User: The target is a DUF5104 domain-containing protein from Flavobacterium, possibly just one domain of it: MKILKTLFILAFLTFLSCKKEDKSFETPEKVAAHTFEVLKNIDKKTNEEFLQEVMTYQELKDLANNPNAKLGEIVKSKFESVSQKAFTDTSIRDFNDIKETGKTYNIDWSSITFSEFKHLVIEFDNMKGLRVETYFKNKDGQIYFVKSQSFYDGKGYRIVKLAEIVPKR

The starting binder is a nanobody: EVQLVESGGGVVQPGRSLRLSCAASGFTLSDFGMSWVRQAPGKGLEWIGDIDNRGDTYYNPSLKSLVTISRDDSTNTLYLQMNSLRAEDTAIYYCAKDDWGGLFFPDLWGKGTLVTVSS

Computed backbone of the complex, before any changes:
């Protein structure tokens, strides 16, 4: 009985680890859960580590060139216009802004607890997307949320932008 | 009410330049991403360019040398400068707003302004 429960727990944890490496999530709940984990560990991440938590430039170009995505001409033109430097620099700037805002609000990231999430499924020009607000509580009791936007990549929602920490009123 | 109003369209000769305006009301234009999009007669929508909430501009590669997007925060107005106009630039020109920084999901459109390039 105890051995069987232990093996189940270990198998479950292994399964979750494999899913995190994929980082395209089928549901808004999984996007919010992943976002919370990124925030909880945010002080321990380098720029390079954070860039793996969001859509990379190569992933953006792969989506743009995927004939099965059937993206409209506006979305395709926008993807084609994005430079690697502008895309990467924006993601790094957003990451550092989150950390600076956390310092301003005295957020203890390792001690935050999940509160709730809100979401909106959106679509434009055959690009399916997802907007999520992920709410968390700081150790001082104050609740904040972070905004994320994801593109559907054919397997799930891949976070393309994670930015802006906002106090809940 | 939140709205976008384009103006500055009209009949122009080939080779001339034209500046279109998009007046925003009910929101601060620089807090959001803004787009210019056009639709030629009988054609689909064509993206011209974006300006994001940080002021960075992005252009359709086929139009990049012919257009410039700017904004004036003091008048809450977005601009599209078009140069060396051709007959194929005849279209209704729209501005659009994106709540989340000028990315890919516009949520407010203007009614458009017609530009006719004709001898």
């Amino acid at each position: 009985m105890k051995i069987l429960k232990t093996l189940f727990i270990l198998a479950f944890l292994t399964f979750l680890s494999c899913k995190k490496e994929d980082k395209s999530f089928e549901t808004p709940e999984k996007v919010a859960a992943h976002t919370f984990e990124v925030l909880k560990n945010i002080d321990k991440k380098t720029n390079e580590e954070f860039l793996q938590e969001v859509m990379t430039y190569q992933e953006l170009k792969d989506l743009a060139n995927n004939p099965n995505a059937k993206l409209g001409e506006i979305v395709k033109s926008k993807f084609e216009s994005v430079s690697q430097k502008a895309f990467t620099d924006t993601s790094i700037r957003d990451f550092n802004d989150i950390k600076e805002t956390g310092k301003t609000y005295n957020i203890d990231w390792s001690s935050i607890t999940f509160s709730e999430f809100k979401h909106l499924v959106i679509e434009f020009d055959n690009m399916k997307g997802l907007r999520v607000e992920t709410y968390f509580k700081n150790k001082d009791g104050q609740i904040y949320f972070v905004k994320s936007q994801s593109f559907y990549d054919g397997k799930g929602y891949r976070i393309v932008k994670l930015a802006e920490i906002v106090p809940k009123r | 009410e939140v709205q976008l109003v384009e103006s500055g369209g009209g009949v122009v000769q080939p080779g001339r330049s034209l500046r279109l305006s998009c007046a925003a009301s009910g929101f601060t234009l620089s807090d959001f991403g803004m787009s210019w999009v056009r639709q030629a007669p009988g054609k689909g929508l064509e993206w011209i360019g974006d300006i994001d909430n940080r002021g960075d501009t992005y252009y359709n590669p086929s139009l990049k040398s012919l257009v410039t997007i700017s904004r004036d925060d003091s008048t809450n107005t977005l601009y599209l400068q078009m140069n060396s106009l051709r007959a194929e630039d005849t279209a209704i020109y729209y501005c659009a707003k994106d709540d989340w920084g000028g990315l890919f999901f516009p949520d407010l459109w203007g009614k458009g302004t017609l530009v006719t390039v004709s001898s």

Where does it sit?

Model: It spans helices and strands of the target. With each chain numbered sequentially, not by an antibody scheme, framework L45 and W47 lie against the target helix around I74, and CDR2 forms salt bridges with target K78, R93, D94 and D97. CDR3 covers the strands, around target F124, R131, Q149 and F151. All structures and binding effects here are computed, so they are plausible estimates rather than measurements.

User: What does the swap R54→Y do?

Model: Predicted binding is improved, and this candidate becomes the working design. In CDR2, arginine pairs with target D94 and D97 but sits near the positive R93 and K161. Tyrosine hydrogen-bonds to both aspartates and rests against target T90 and R93. A neutral ring probably suits this patch of mixed charge, keeping polar partners without the repulsion.

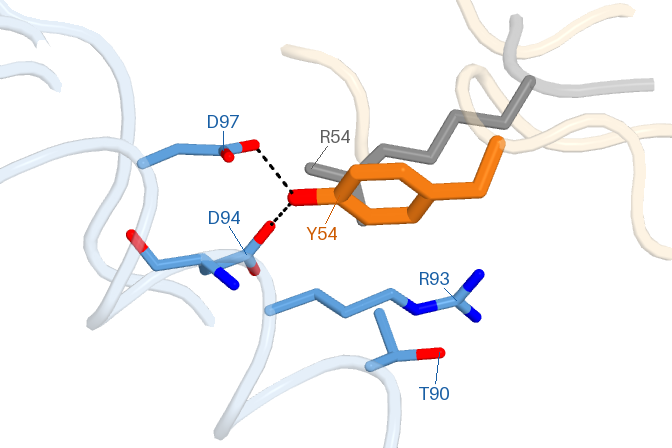
R54→Y, with the old side chain gray, the new one orange, and target T90, R93, D94 and D97 blue. Each close-up shows one of several predicted models, with close polar atoms joined by dashes; a bond that most other predictions lack is treated as absent in the text.

User: What about Y54→E?

Model: It is predicted to weaken binding greatly, so Y54 stays. Glutamate holds no lasting contact where tyrosine engages the helix, perhaps because target D94 and D97 repel it. Binder P106 and W109 also lose touch with target F124.

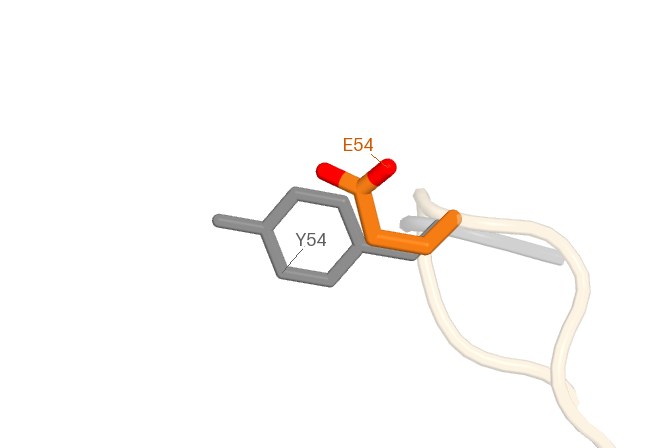
Y54→E, with the old binder laid onto the new pose and no target residue near enough to draw.

User: And W100→F with P106→L, both in CDR3?

Model: The pair is expected to enhance affinity, and both are kept. The smaller ring at 100 still lies against target R131, E133, K147 and Q149, giving up V132 and S148. Leucine, like proline, touches target F124, and binder S35 gains a hydrogen bond to target K78. Neither swap can be credited separately here.

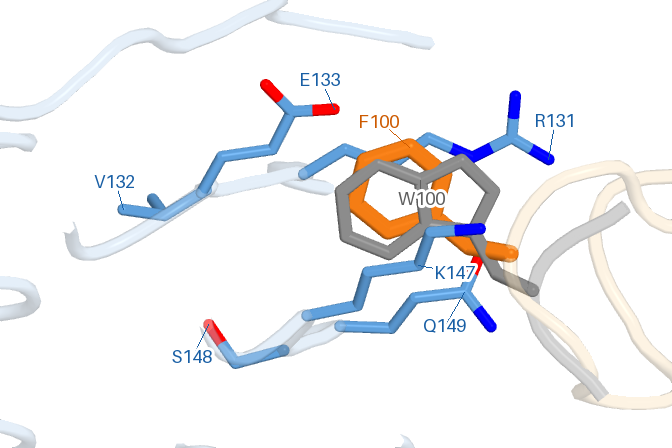
W100→F beside target R131, V132, E133, K147, S148 and Q149.

User: How do D52→E, Y54→E, F100→P and L106→Y fare together?

Model: Predicted binding is sharply reduced, and the working design stands. The pose shifts, with binder position 52 grazing target K78 instead of T90. E54 trades tyrosine's hydrogen bonds for a salt bridge to target R93. P100 and Y106 make backbone hydrogen bonds with target K161 and R131, respectively, in place of packing against the strands. That lost packing may matter, but the causes are entangled.

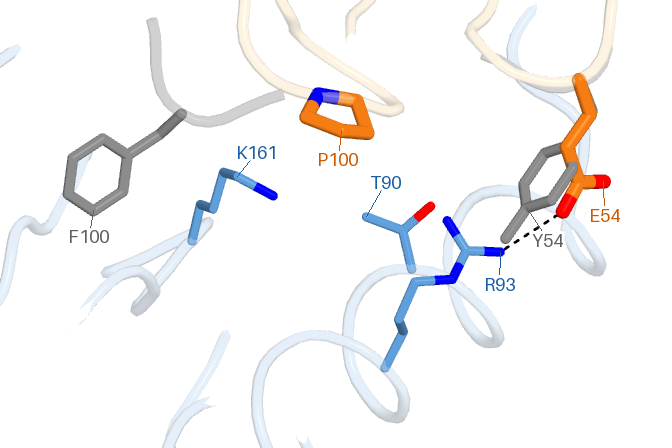
F100→P and Y54→E with target T90, R93 and K161, the old binder laid onto the new pose.

User: What happens with F104→Y?

Model: This swap is predicted to strengthen binding and joins the working design. The CDR3 ring stays on target F151 and now also reaches F79, while binder F100 picks up target S148. The added hydroxyl has no evident hydrogen-bond partner, so the contacts explain the gain only partly.

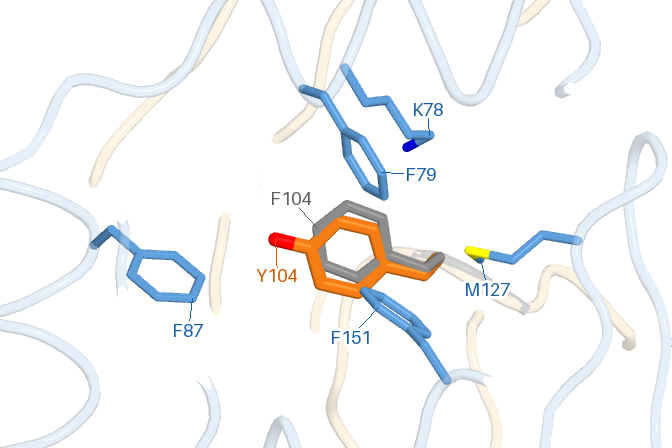
F104→Y among target K78, F79, F87, M127 and F151.

User: And F100→L?

Model: Leucine is expected to reduce affinity, so F100 remains. It keeps target K147, S148 and Q149 and adds K161, but loses R131. A flat aromatic face probably fits against that arginine better than a branched side chain does.

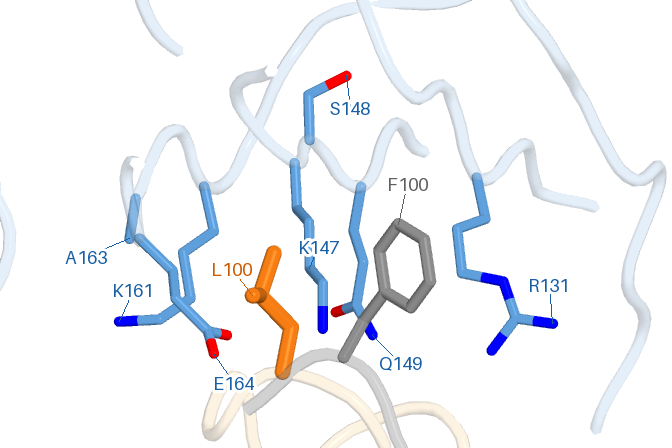
F100→L with target R131, K147, S148, Q149, K161, A163 and E164.

User: What about a candidate with D31→G, D99→S, G102→F and L103→A?

Model: It is predicted to boost binding, and all four swaps carry forward. Where glycine only skims the surface, F102 lays a ring across target K147, Q149, K161 and A163. A103 preserves the backbone hydrogen bond to target K78, position 99 stays marginal, and position 31 in CDR1 has no stable contact either way. Binder N53 gains a hydrogen bond to target K161, and Y104 exchanges target F79 for V160. The new ring is a plausible contributor, though it is not tested alone.

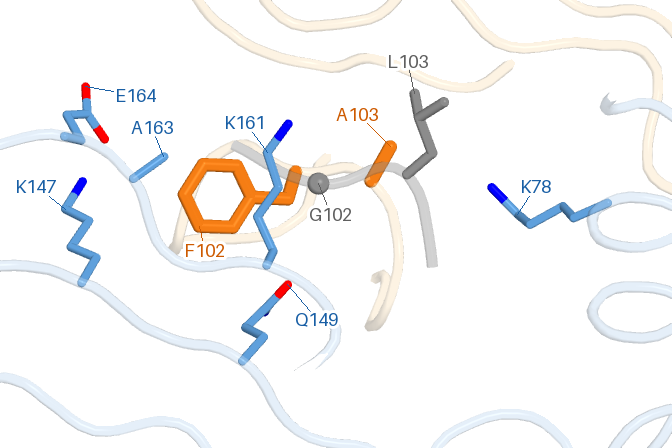
G102→F and L103→A with target K78, K147, Q149, K161, A163 and E164.

User: What do F100→Q and F105→V do?

Model: Together they are predicted to diminish binding greatly, and neither is kept. Of the broad patch under F100, glutamine retains only target Q149. V105, also in CDR3, keeps target I122, F124 and the backbone bond with R131, but no longer reaches M127, K128, G129, Q149 or F151. Removing both rings probably leaves too much of the strands uncovered.

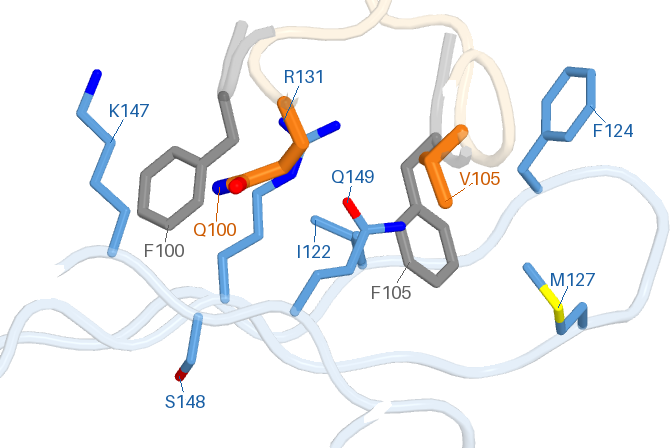
F105→V and F100→Q with target I122, F124, M127, R131, K147, S148 and Q149.

User: And F100→G?

Model: Predicted binding is reduced, so the working design keeps F100. Without a side chain, this position merely brushes target R131 and Q149. Binder F102 also loses target K147 and A163, suggesting that F100 helps seat the neighboring ring.

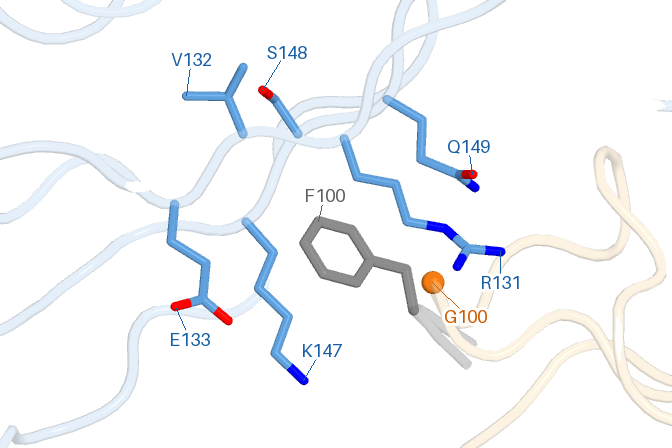
F100→G beside target R131, V132, E133, K147, S148 and Q149.

User: How about D56→N, A103→I, Y104→W and L106→F?

Model: This candidate is predicted to weaken binding and is set aside. N56 in CDR2 gives up the salt bridge to target R93. I103 keeps the backbone bond to target K78, F106 stays on target F124, and W104 adds target K78 and F79, while binder S35 loses its hydrogen bond to that lysine. The lost polar links may outweigh the added packing, but no single swap can be blamed.

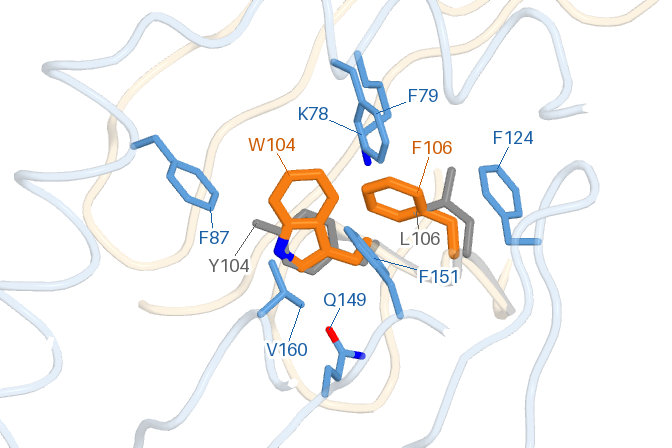
Y104→W and L106→F with target K78, F79, F87, F124, Q149, F151 and V160.

User: What if Y54→R and F100→W restore those starting residues?

Model: That is expected to reduce affinity substantially, so neither is adopted. R54 regains its salt bridges but again approaches the positive target R93 and K161. W100 touches the same target residues as phenylalanine, yet binder F102 loses target K147 and A163, possibly displaced by the larger ring.

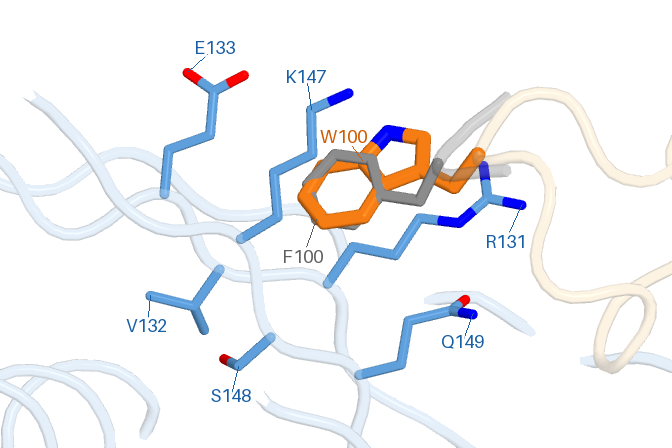
F100→W beside target R131, V132, E133, K147, S148 and Q149.

User: And Y104→N?

Model: Predicted binding is essentially unchanged, and Y104 stays. Asparagine keeps target F151, loses V160 and adds a hydrogen bond to Q149. That bond may offset the smaller contact surface, so a ring seems optional here.

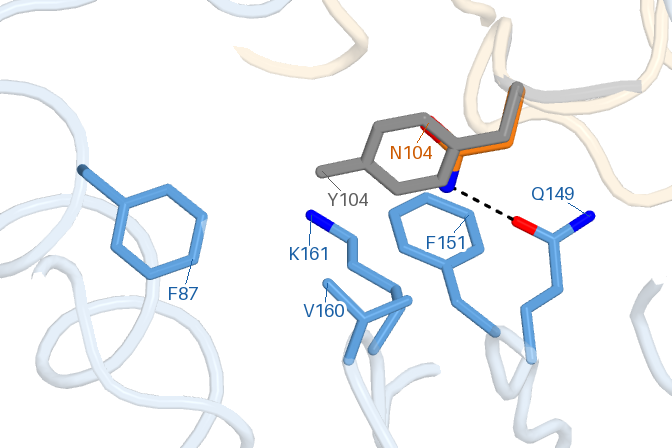
Y104→N among target F87, Q149, F151, V160 and K161.

User: What does Y54→R do alone?

Model: It is predicted to diminish binding, so tyrosine is retained. Salt bridges to target D94 and D97 again come with like charges nearby, and binder N53 loses its bond to target K161. The drop is smaller than with F100→W included, which suggests that tryptophan carries its own cost in that pair.

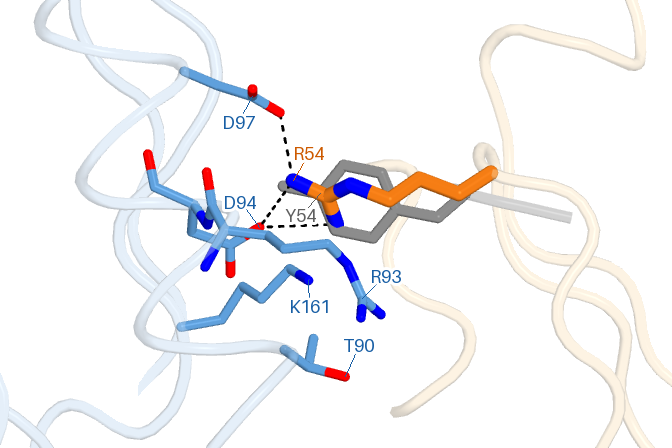
Y54→R with target T90, R93, D94, D97 and K161.

User: How about S35→D, in CDR1?

Model: Expected affinity stays about level, and the working design keeps serine. The hydrogen bond to target K78 becomes a salt bridge. Binder D50 already pairs with that lysine, so another negative charge may add little.

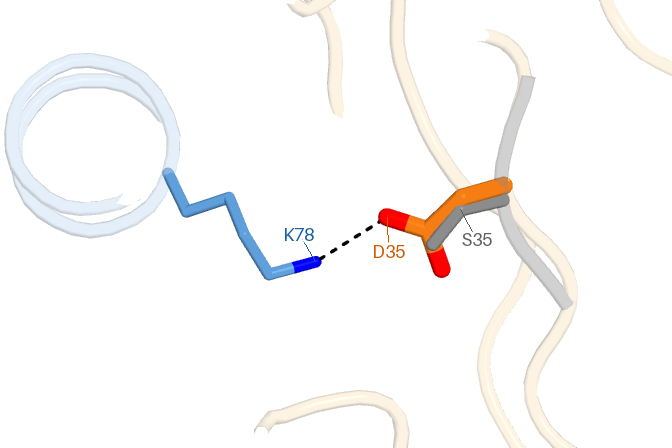
S35→D beside target K78.

User: And F105→D?

Model: Predicted binding is greatly reduced, so F105 stays. Aspartate keeps target I122 and forms a salt bridge with R131, but abandons the rest of the ring's patch, including F124, M127 and F151. A charge pair apparently cannot replace broad coverage of this largely hydrophobic surface.

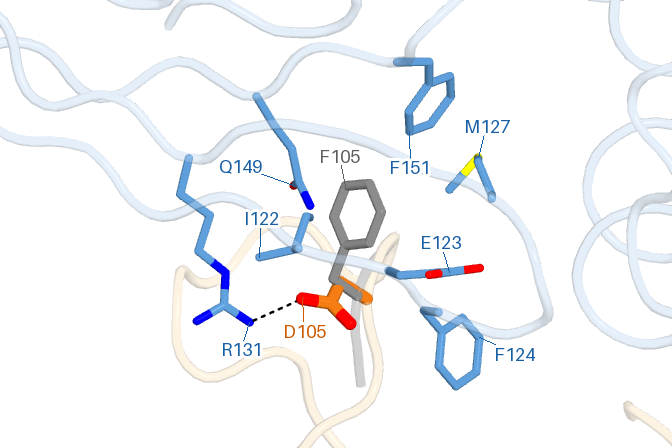
F105→D with target I122, E123, F124, M127, R131, Q149 and F151.

User: Which design comes out best overall?

Model: The working design carrying D31→G, R54→Y, D99→S, W100→F, G102→F, L103→A, F104→Y and P106→L. Its predicted binding is greatly improved over the start, and its interface is modelled with confidence.

Its sequence is: EVQLVESGGGVVQPGRSLRLSCAASGFTLSGFGMSWVRQAPGKGLEWIGDIDNYGDTYYNPSLKSLVTISRDDSTNTLYLQMNSLRAEDTAIYYCAKDSFGFAYFLDLWGKGTLVTVSS

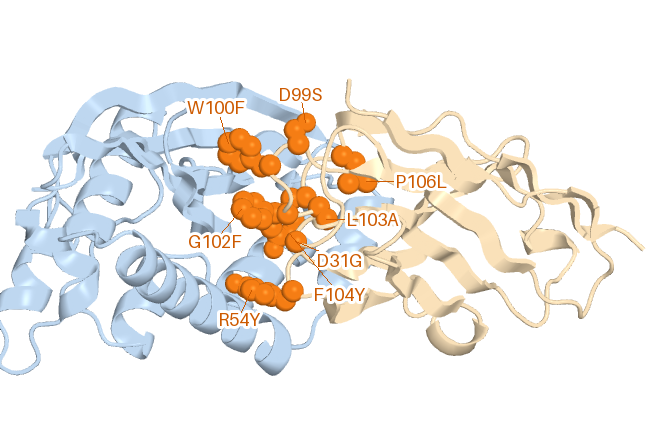
The final complex, target pale blue and binder pale orange, with side chains that differ from the start as orange spheres.

User: What does this target want from a binder?

Model: The predictions favor aromatic CDR3 side chains across the target's strands: F105 over target I122, F124, M127 and F151, and F100 against target R131, K147 and Q149. F102 beside target K161 probably helps, though its evidence comes from a combined change. On the helix, they favor a neutral, hydrogen-bonding tyrosine at binder position 54, among target R93, D94 and D97.

Around these, binder L45 and W47 cover target I74, L106 and W109 cover target F124, and salt bridges join binder D50 to target K78, D56 to target R93, and D98 and D107 to target R131. Binder position 104 accepts tyrosine or asparagine, and 35 serine or aspartate.

The predictions disfavor arginine or glutamate at 54, leucine, glycine and probably tryptophan at 100, and giving up the ring at 105, even for a new salt bridge.